# An antibody Fv against an XRE-family transcriptional regulator

The target is a transcriptional regulator with an XRE-family helix-turn-helix domain, from the Rhizobium/Agrobacterium group.

Target sequence: MAQNYPLERPAFPVEETTSNPVSLHPVDQEVGKRIRVRRQQLRISQAALGAGVGVSFQQIQKYERGANRVSSSVLYEIAAVLDVPMAYFFETLSKPGCGSGAALSRKAEIREEFIATDEGQRLVDTFMTIPKKMRPKFISLLATFSSAND

Starting Fv, numbered sequentially along each chain: VH: QVQLQQSGPRLVRPSQTLSLTCAISGDSISNTYVWWSWIRQSPSRGLEWLGNTYSRDGTSNDYAVSVKSRITVNPDTSRNQFTLQLNSVTPEDTALYYCARGDRGGKRIIFVFDYWGQGTLVTVSS VL: QSALTQPASVSGSPGQSITISCTGTSSVVGDPQYLSWYQQHPDKAPKVLLYEVSKRPSGVSSRFSGSKSGNTASLTISGLQAEDQADYHCSSLTNSPQFVFGGGTKLTVL

This is the structural model for those sequences.
């Protein structure tokens, strides 16, 4: 999919602020665009969103244009008002590369894959019916049957 | 219990600056879950919202279009208060002035002014 | 002139129901999320009565109810009592960055 915004900086147009370099970071531009799109879907005005997250109407305009960075605390509350997860604002961007600890990342993936299966869900649901005090005993029992001793 | 206590002169001459102070107790001017407002009331115009100040850094204030060129609202975190300055007043600015706290209401946007000062009647005349 | 129009006064007798209207354009009254009502007794600051057209804050009597039809919001007070004698203001947020209030309605309990 070639419609993700690149992470490199674009050439900058005519500025609107004087004290900081006019830098329309691709990430800030995309976050701003996502805020605007979702706000318009919900038919929330910029003034209402601003009041709802404790910033001025003009500040919301600057966020939506990518002219100001949105602090994590403000973005968290914008996400709450707009009823989206934080990840929403970044969905269209290229994901940062991550050199993972392959063994640990792989284990987490294996657990998530198993839980998504019918067997995994049934195991979890059944296990949760066991009295809390008995659960360590079941785990110990399962460990004794493990054929993959390392 | 949040309380807003107003102070300032009650008589101002035309063309001068109207200046009022709102002292906050039971809450903080830096509370990010609220905003702080000035609202005035006159027999001819009723209640009229003038402006909001917000506690978050890097934001400007919101002001009513009718006074936008003449109004400044300033928070003072060291004294836990905020002020109204309205420049170049005329007799049309004679009104009962209130400070108020606005409650954002969490996930849903709720636009209510839940605590109000006692009001200050300001007369603009020569 | 306010963007929200209310009657200047209404009156009613104890025990009756009365309705106060608040009319504006669709850009002013169209979103029920922003529509509120305040009660103001003489020499007192306004107090929140209803928000989001019809929702009551804790401590507000169920005798106060609200509705909206088209560009007109309505506050209804049932079972009028002497202490209901007050000024009533509607308010909204416009699509411009303005909080607006209606001109206010003086309720007289006869």
């Amino acid at each position: 999919m070639a419609q993700n915004y690149p992470l490199e900086r674009p050439a900058f147009p005519v500025e609107e602020t004087t004290s900081n370099p006019v830098s329309l970071h691709p990430v800030d531009q995309e976050v701003g665009k996502r805020i605007r799109v979702r706000r318009q879907q919900l038919r929330i005005s910029q003034a209402a969103l601003g009041a709802g997250v404790g910033v001025s109407f003009q500040q919301i305009q600057k966020y939506e244009r990518g002219a100001n960075r949105v602090s994590s605390s403000v973005l968290y509350e914008i996400a709450a008002v707009l009823d989206v997860p934080m990840a929403y604002f970044f969905e269209t961007l290229s994901k940062p590369g991550c050199g993972s600890g392959a063994a640990l990342s792989r284990k987490a993936e294996i657990r998530e894959e198993f839980i998504a299966t019918d067997e995994g869900q049934r195991l979890v649901d059944t296990f949760m019916t066991i009295p809390k005090k008995m659960r360590p005993k079941f785990i110990s029992l399962l460990a004794t049957f493990s054929s993959a001793n390392d | 219990q949040v309380q807003l206590q107003q102070s300032g002169p009650r008589l101002v001459r035309p063309s001068q600056t109207l200046s009022l102070t709102c002292a906050i107790s039971g809450d903080s001017i830096s509370n990010t879950y609220v905003w702080w407002s000035w609202i005035r009331q006159s027999p001819s115009r009723g209640l009229e919202w003038l402006g909001n100040t917000y506690s978050r850094d890097g934001t400007s204030n919101d002001y009513a279009v009718s006074v936008k060129s003449r109004i400044t609202v300033n928070p003072d975190t060291s004294r836990n208060q905020f002020t109204l300055q309205l420049n170049s007043v005329t007799p049309e600015d004679t009104a009962l002035y209130y400070c108020a706290r606005g409650d954002r209401g969490g996930k849903r946007i709720i636009f209510v002014f839940d605590y109000w000062g006692q009001g200050t009647l300001v007369t603009v005349s020569s | 002139q306010s963007a929200l129009t209310q009657p200047a006064s209404v009156s009613g007798s104890p025990g009756q129901s009365i309705t106060i209207s608040c009319t504006g354009t669709s850009s002013v009254v169209g979103d029920p999320q922003y529509l509120s009502w305040y009660q103001q007794h003489p020499d007192k600051a306004p107090k929140v009565l209803l928000y989001e057209v019809s929702k009551r804050p804790s401590g507000v009597s169920s005798r106060f109810s609200g509705s909206k039809s088209g560009n007109t919001a309505s506050l209804t007070i049932s079972g009028l009592q002497a202490e209901d004698q007050a000024d009533y203001h509607c308010s909204s947020l416009t699509n411009s960055p303005q909080f607006v209030f209606g001109g206010g309605t003086k309720l007289t309990v006869l």

All structures and binding effects here are computed, and only experiments could confirm them.

## The VH loops along the target's A48–Q59 stretch

The first mutant combines VH Y54A/I109F with VL N95K. VH Y54 lies against target G54, V55 and S56, VH I109 against target A48, G52 and V81, and VL N95 grazes target S45. Predicted affinity falls, and no reliable pose emerges. Alanine may leave a gap where the ring was, while phenylalanine may crowd the isoleucine's site.

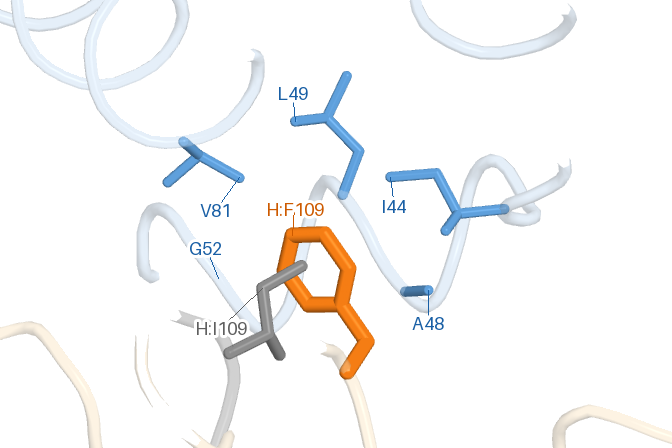
VH I109F near target I44, A48, L49, G52 and V81, with the old side chain gray, the new one orange and the target's residues blue. Dashes in these pictures mark polar contacts in a single prediction; the text follows the consensus of the predictions, so the two can differ.

VH Y54N/R104K/G106E, again made from the start, replaces the same tyrosine, a glycine without lasting contacts, and an arginine that hydrogen-bonds to the target's G52 backbone and forms a salt bridge with its E77. The mutant ranks lower, with an uncertain pose. Lysine keeps the charge but may be unable to serve both partners as the broader guanidinium group does.

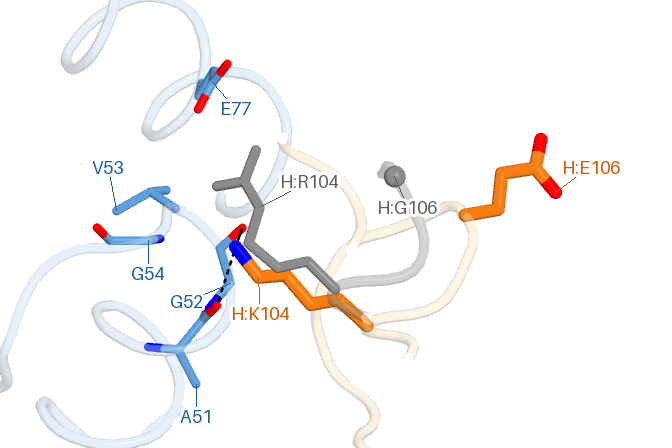
VH R104K/G106E with target A51, G52, V53, G54 and E77.

The lysine recurs in VH T59S/R104K with VL T94D. VH T59 hydrogen-bonds to target S56 and touches target V55 and Q59, while VL T94 skims target S45. These swaps are predicted to weaken binding. No dependable structure shows why, though the loss of VH R104 is again a suspect.

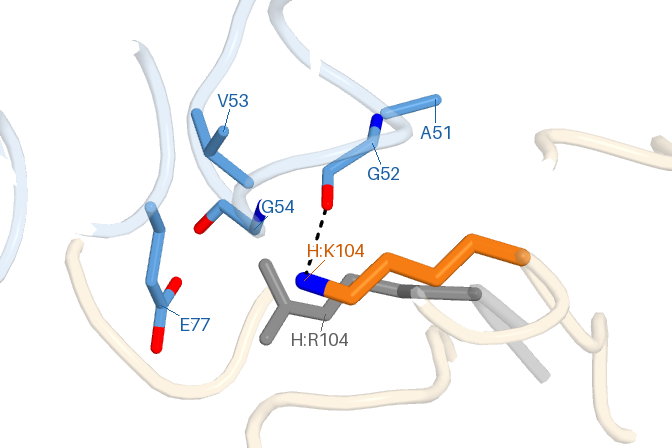
VH R104K beside target A51, G52, V53, G54 and E77.

VH Y33R/T59S pairs that threonine swap with the replacement of a tyrosine that just reaches target E77. Predicted affinity decreases, and the binding geometry is unresolved. Serine keeps the hydroxyl, so the missing methyl group may matter, but the arginine could equally be responsible.

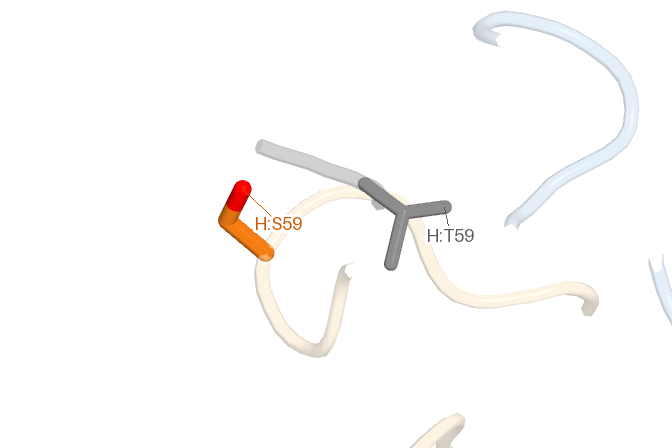
VH T59S, with the old binder overlaid on the new pose and no target residue near enough to draw.

In VH K107L/F111M with VL D31S, the old lysine brushes target A80 and V81, the phenylalanine rests on target A48, and the aspartate has no stable partner. This mutant ranks lower, leaving the start as the running best. Its contacts cannot be assigned, but flexible methionine may fit this helix surface less snugly.

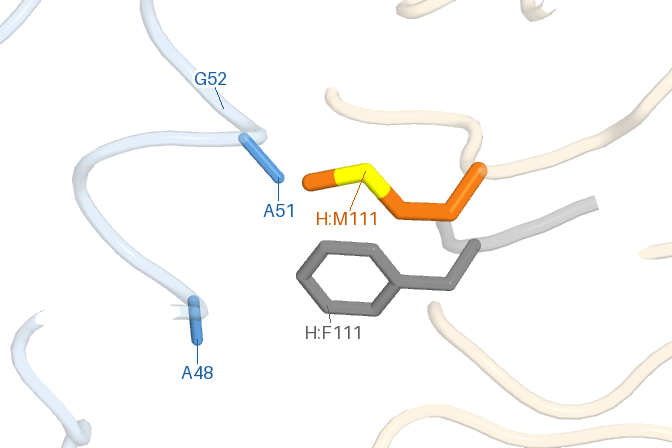
VH F111M near target A48, A51 and G52.

## CDR-H2 and the VL loops

VH S60N with VL S96F replaces a VH serine hydrogen-bonded to target S56 and Q58 and a VL serine without steady contacts. Predicted affinity is essentially unchanged, and the swaps are not kept. The asparagine only grazes target S56 and Q59, the phenylalanine finds no partner, and VH G58 and T59 lose hydrogen bonds. The contacts do not explain why this costs so little.

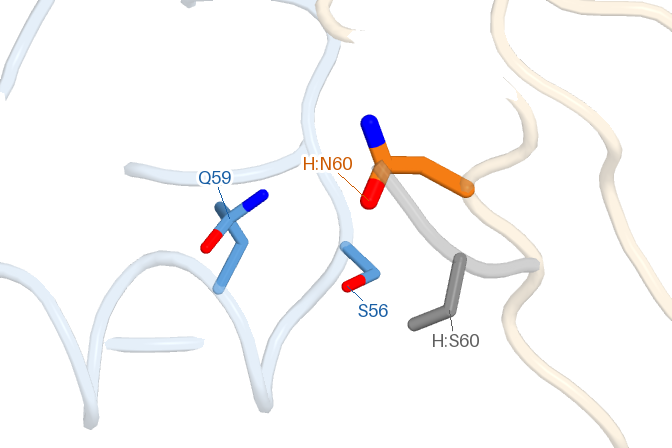
VH S60N with target S56 and Q59, the old binder overlaid on the new pose.

VH Y33N/T59S/I109F alters the tyrosine near target E77, the threonine bonded to target S56 and the isoleucine against target V81. Predicted affinity is lower, and the pose is unreliable. The result fits a preference for the β-branched threonine and isoleucine, although neither is tested alone.

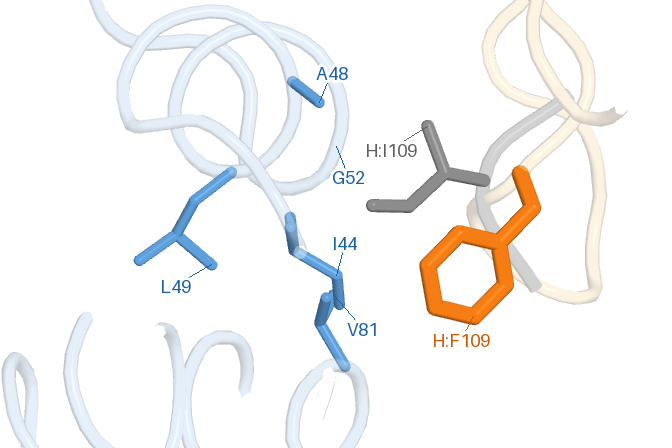
VH I109F among target I44, A48, L49, G52 and V81.

VH G58M with VL Y34T changes a glycine whose backbone hydrogen-bonds to target Q59 and a tyrosine that covers target A48. The pair is predicted to weaken binding and yields no trustworthy structure. The VH loop may need glycine's backbone freedom, or threonine may be too short to replace the ring.

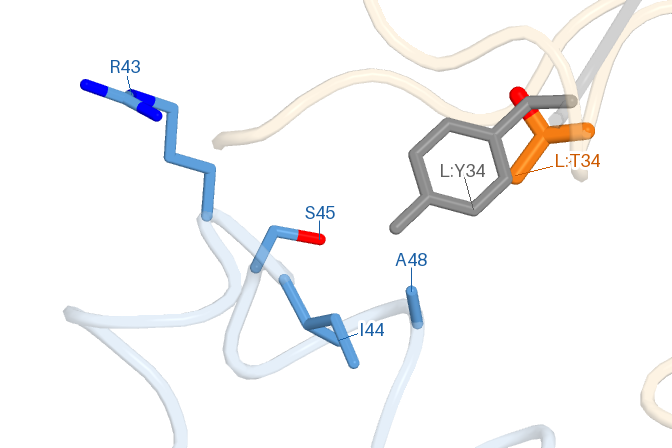
VL Y34T near target R43, I44, S45 and A48.

VL Q33R/P97G replaces a glutamine with no regular contact and a proline that leans on target F57. Predicted affinity rises, and this mutant becomes the running best. VL R33 hydrogen-bonds to the backbone of target R43, while VL G97 only brushes target A47. VH F111 gains contact with target G52, although VH T59 and S60 lose some of their hold. Arginine's long reach to a backbone carbonyl plausibly helps, but the glycine may also let the Fv settle differently.

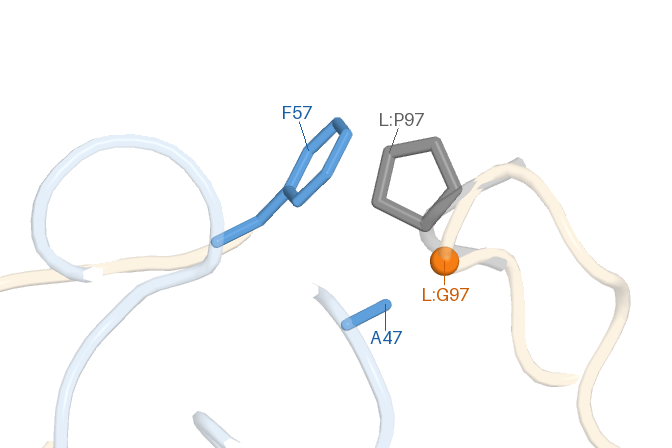
VL P97G with target A47 and F57.

On this background, VH Y54W/S60G enlarges the ring over target G54–S56 and removes a side chain that now scarcely meets target S56. The mutant ranks lower and cannot be placed with confidence. The indole may be too bulky here, or glycine may loosen CDR-H2.

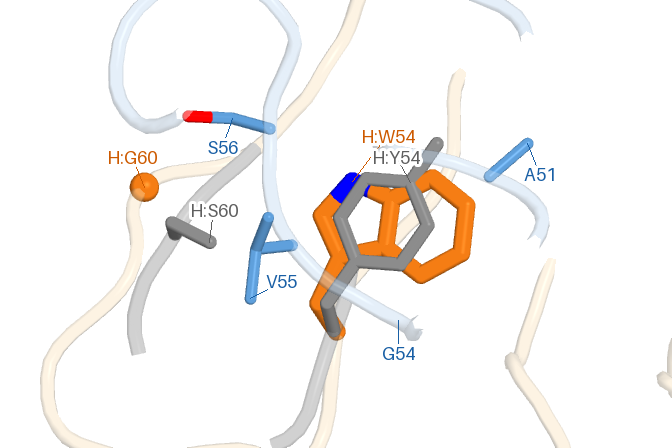
VH Y54W/S60G beside target A51, G54, V55 and S56.

VH Y54F/K107R removes the same ring's hydroxyl and replaces the lysine skirting target A80 and V81. Predicted affinity falls, with no clear pose. The hydroxyl may suit this partly polar loop, although the arginine's effect cannot be separated out.

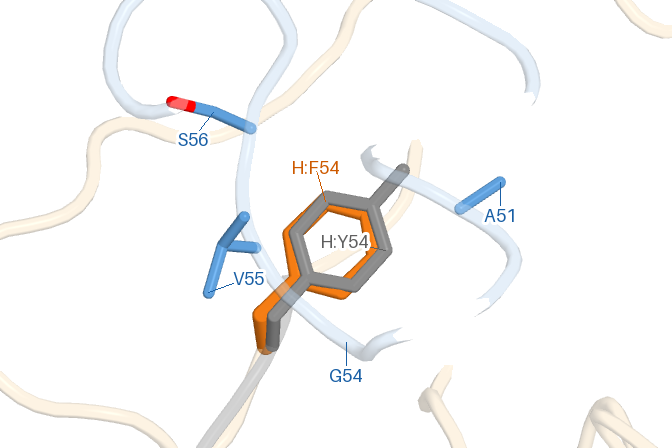
VH Y54F beside target A51, G54, V55 and S56.

VH S60D with VL D31N/P32L revisits the serine near target S56; VL D31 lightly touches target R43, and VL P32 has no steady partner. Predicted affinity increases sharply, and all three swaps join the running best. VH D60 hydrogen-bonds to both the backbone and side chain of target S56, VL N31 bonds to target S45, and VL L32 makes no lasting contact. A carboxylate probably accepts these bonds better than serine or asparagine, though the VL swaps may share the credit.

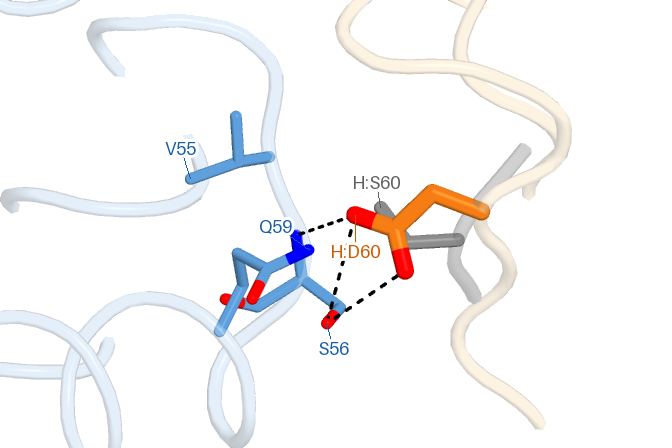
VH S60D with target V55, S56 and Q59.

## The VH arginines and aromatic side chains

VH R56H/R104W replaces both arginines that pair with target E77. VH R56 also hydrogen-bonds to the target's V53 backbone and S73, and VH R104 to its G52 backbone. The mutant ranks far lower, without a credible pose. Neither ring is likely to reproduce arginine's combination of charge, reach and hydrogen-bond donors.

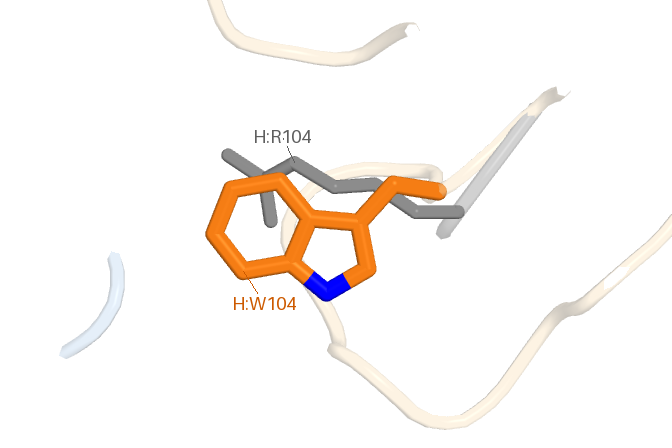
VH R104W, with the old binder overlaid on the new pose and no target residue within drawing range.

VH R104N with VL F99V changes just one of those arginines, along with a phenylalanine at the edge of target A51. Predicted affinity falls steeply. VH N104 still touches target G52 but loses the backbone bond and the salt bridge. VL V99 has no stable contact, and VH F111 and VL L93 lose packing against the target helix. Asparagine is probably too short and lacks the needed charge, while valine may leave its neighbors unsupported.

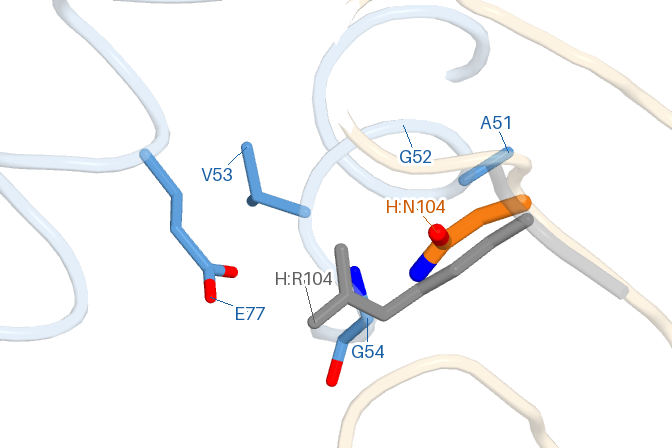
VH R104N near target A51, G52, V53, G54 and E77.

VH Y54D with VL S96L exchanges the tyrosine over target G54–S56 and a serine now grazing target A47 and F57. The swaps are predicted to weaken binding greatly. The structure is uncertain, but aspartate would give up the ring's surface and could bury an unpaired charge.

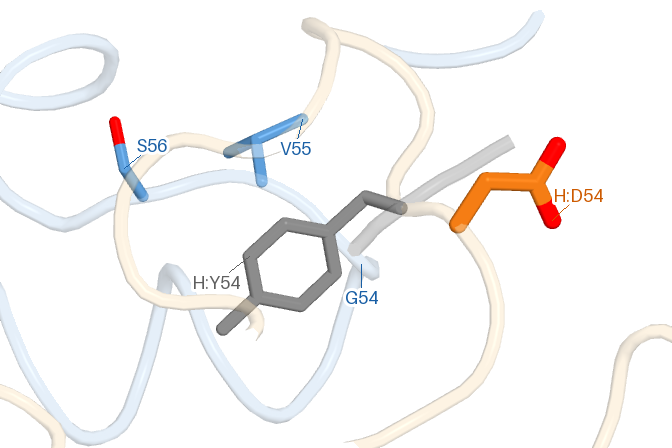
VH Y54D with target G54, V55 and S56.

VH D57Q/F111L replaces an aspartate without persistent contacts and the phenylalanine now lying on target A48 and A51. This mutant ranks higher, and both swaps are kept. VH Q57 has no steady partner, VH L111 retains target A51, and VH K107 gains a salt bridge to target D83. Meanwhile, VH D60 loses its bond to the target's S56 backbone, and VH R104 its contact with target G54. Compact, branched leucine may fit better than phenylalanine or methionine, or removing a negative charge may favor the approach to target E77 and D83.

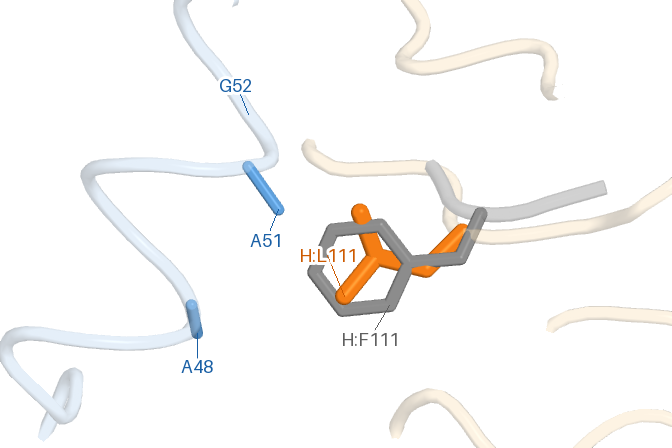
VH F111L near target A48, A51 and G52.

## The interface as a whole

The best design carries VH D57Q/S60D/F111L and VL D31N/P32L/Q33R/P97G, and its predicted affinity is far higher than the start's.

Its sequence: VH: QVQLQQSGPRLVRPSQTLSLTCAISGDSISNTYVWWSWIRQSPSRGLEWLGNTYSRQGTDNDYAVSVKSRITVNPDTSRNQFTLQLNSVTPEDTALYYCARGDRGGKRIILVFDYWGQGTLVTVSS VL: QSALTQPASVSGSPGQSITISCTGTSSVVGNLRYLSWYQQHPDKAPKVLLYEVSKRPSGVSSRFSGSKSGNTASLTISGLQAEDQADYHCSSLTNSGQFVFGGGTKLTVL

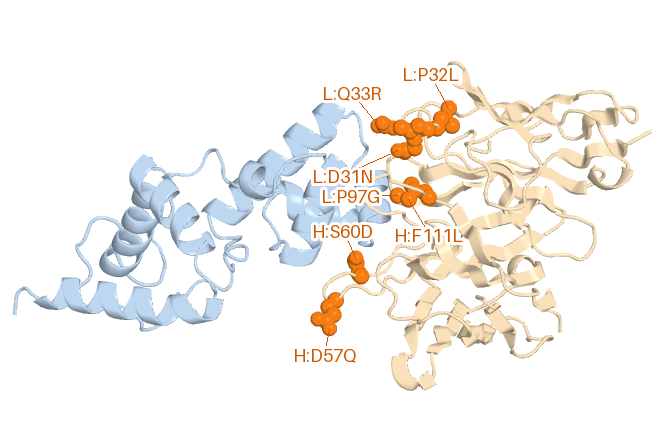
The final complex, with the target pale blue, the binder pale orange and side chains that differ from the start as orange spheres.

Because no swap is tested alone, each position's preference is an inference. The predictions favor arginines at VH 56 and 104, which pair with target E77 and bond to the backbone at target G52 and V53. Along the target's G54–Q59 stretch, they favor tyrosine at VH 54, glycine at VH 58, threonine at VH 59 and aspartate at VH 60. The small target residues A47, A48, A51 and G52 are covered by the hydrophobic surfaces of VH I109 and L111 and VL Y34 and L93. Around them, the favored design adds polar contacts from VL N31 to target S45, VL R33 to the target's L42 and R43 backbone, and VH K107 to target D83.

The models argue against replacing VH Y54 or R104, even conservatively, against trimming VH T59 or VL Y34, and against placing phenylalanine at VH 109.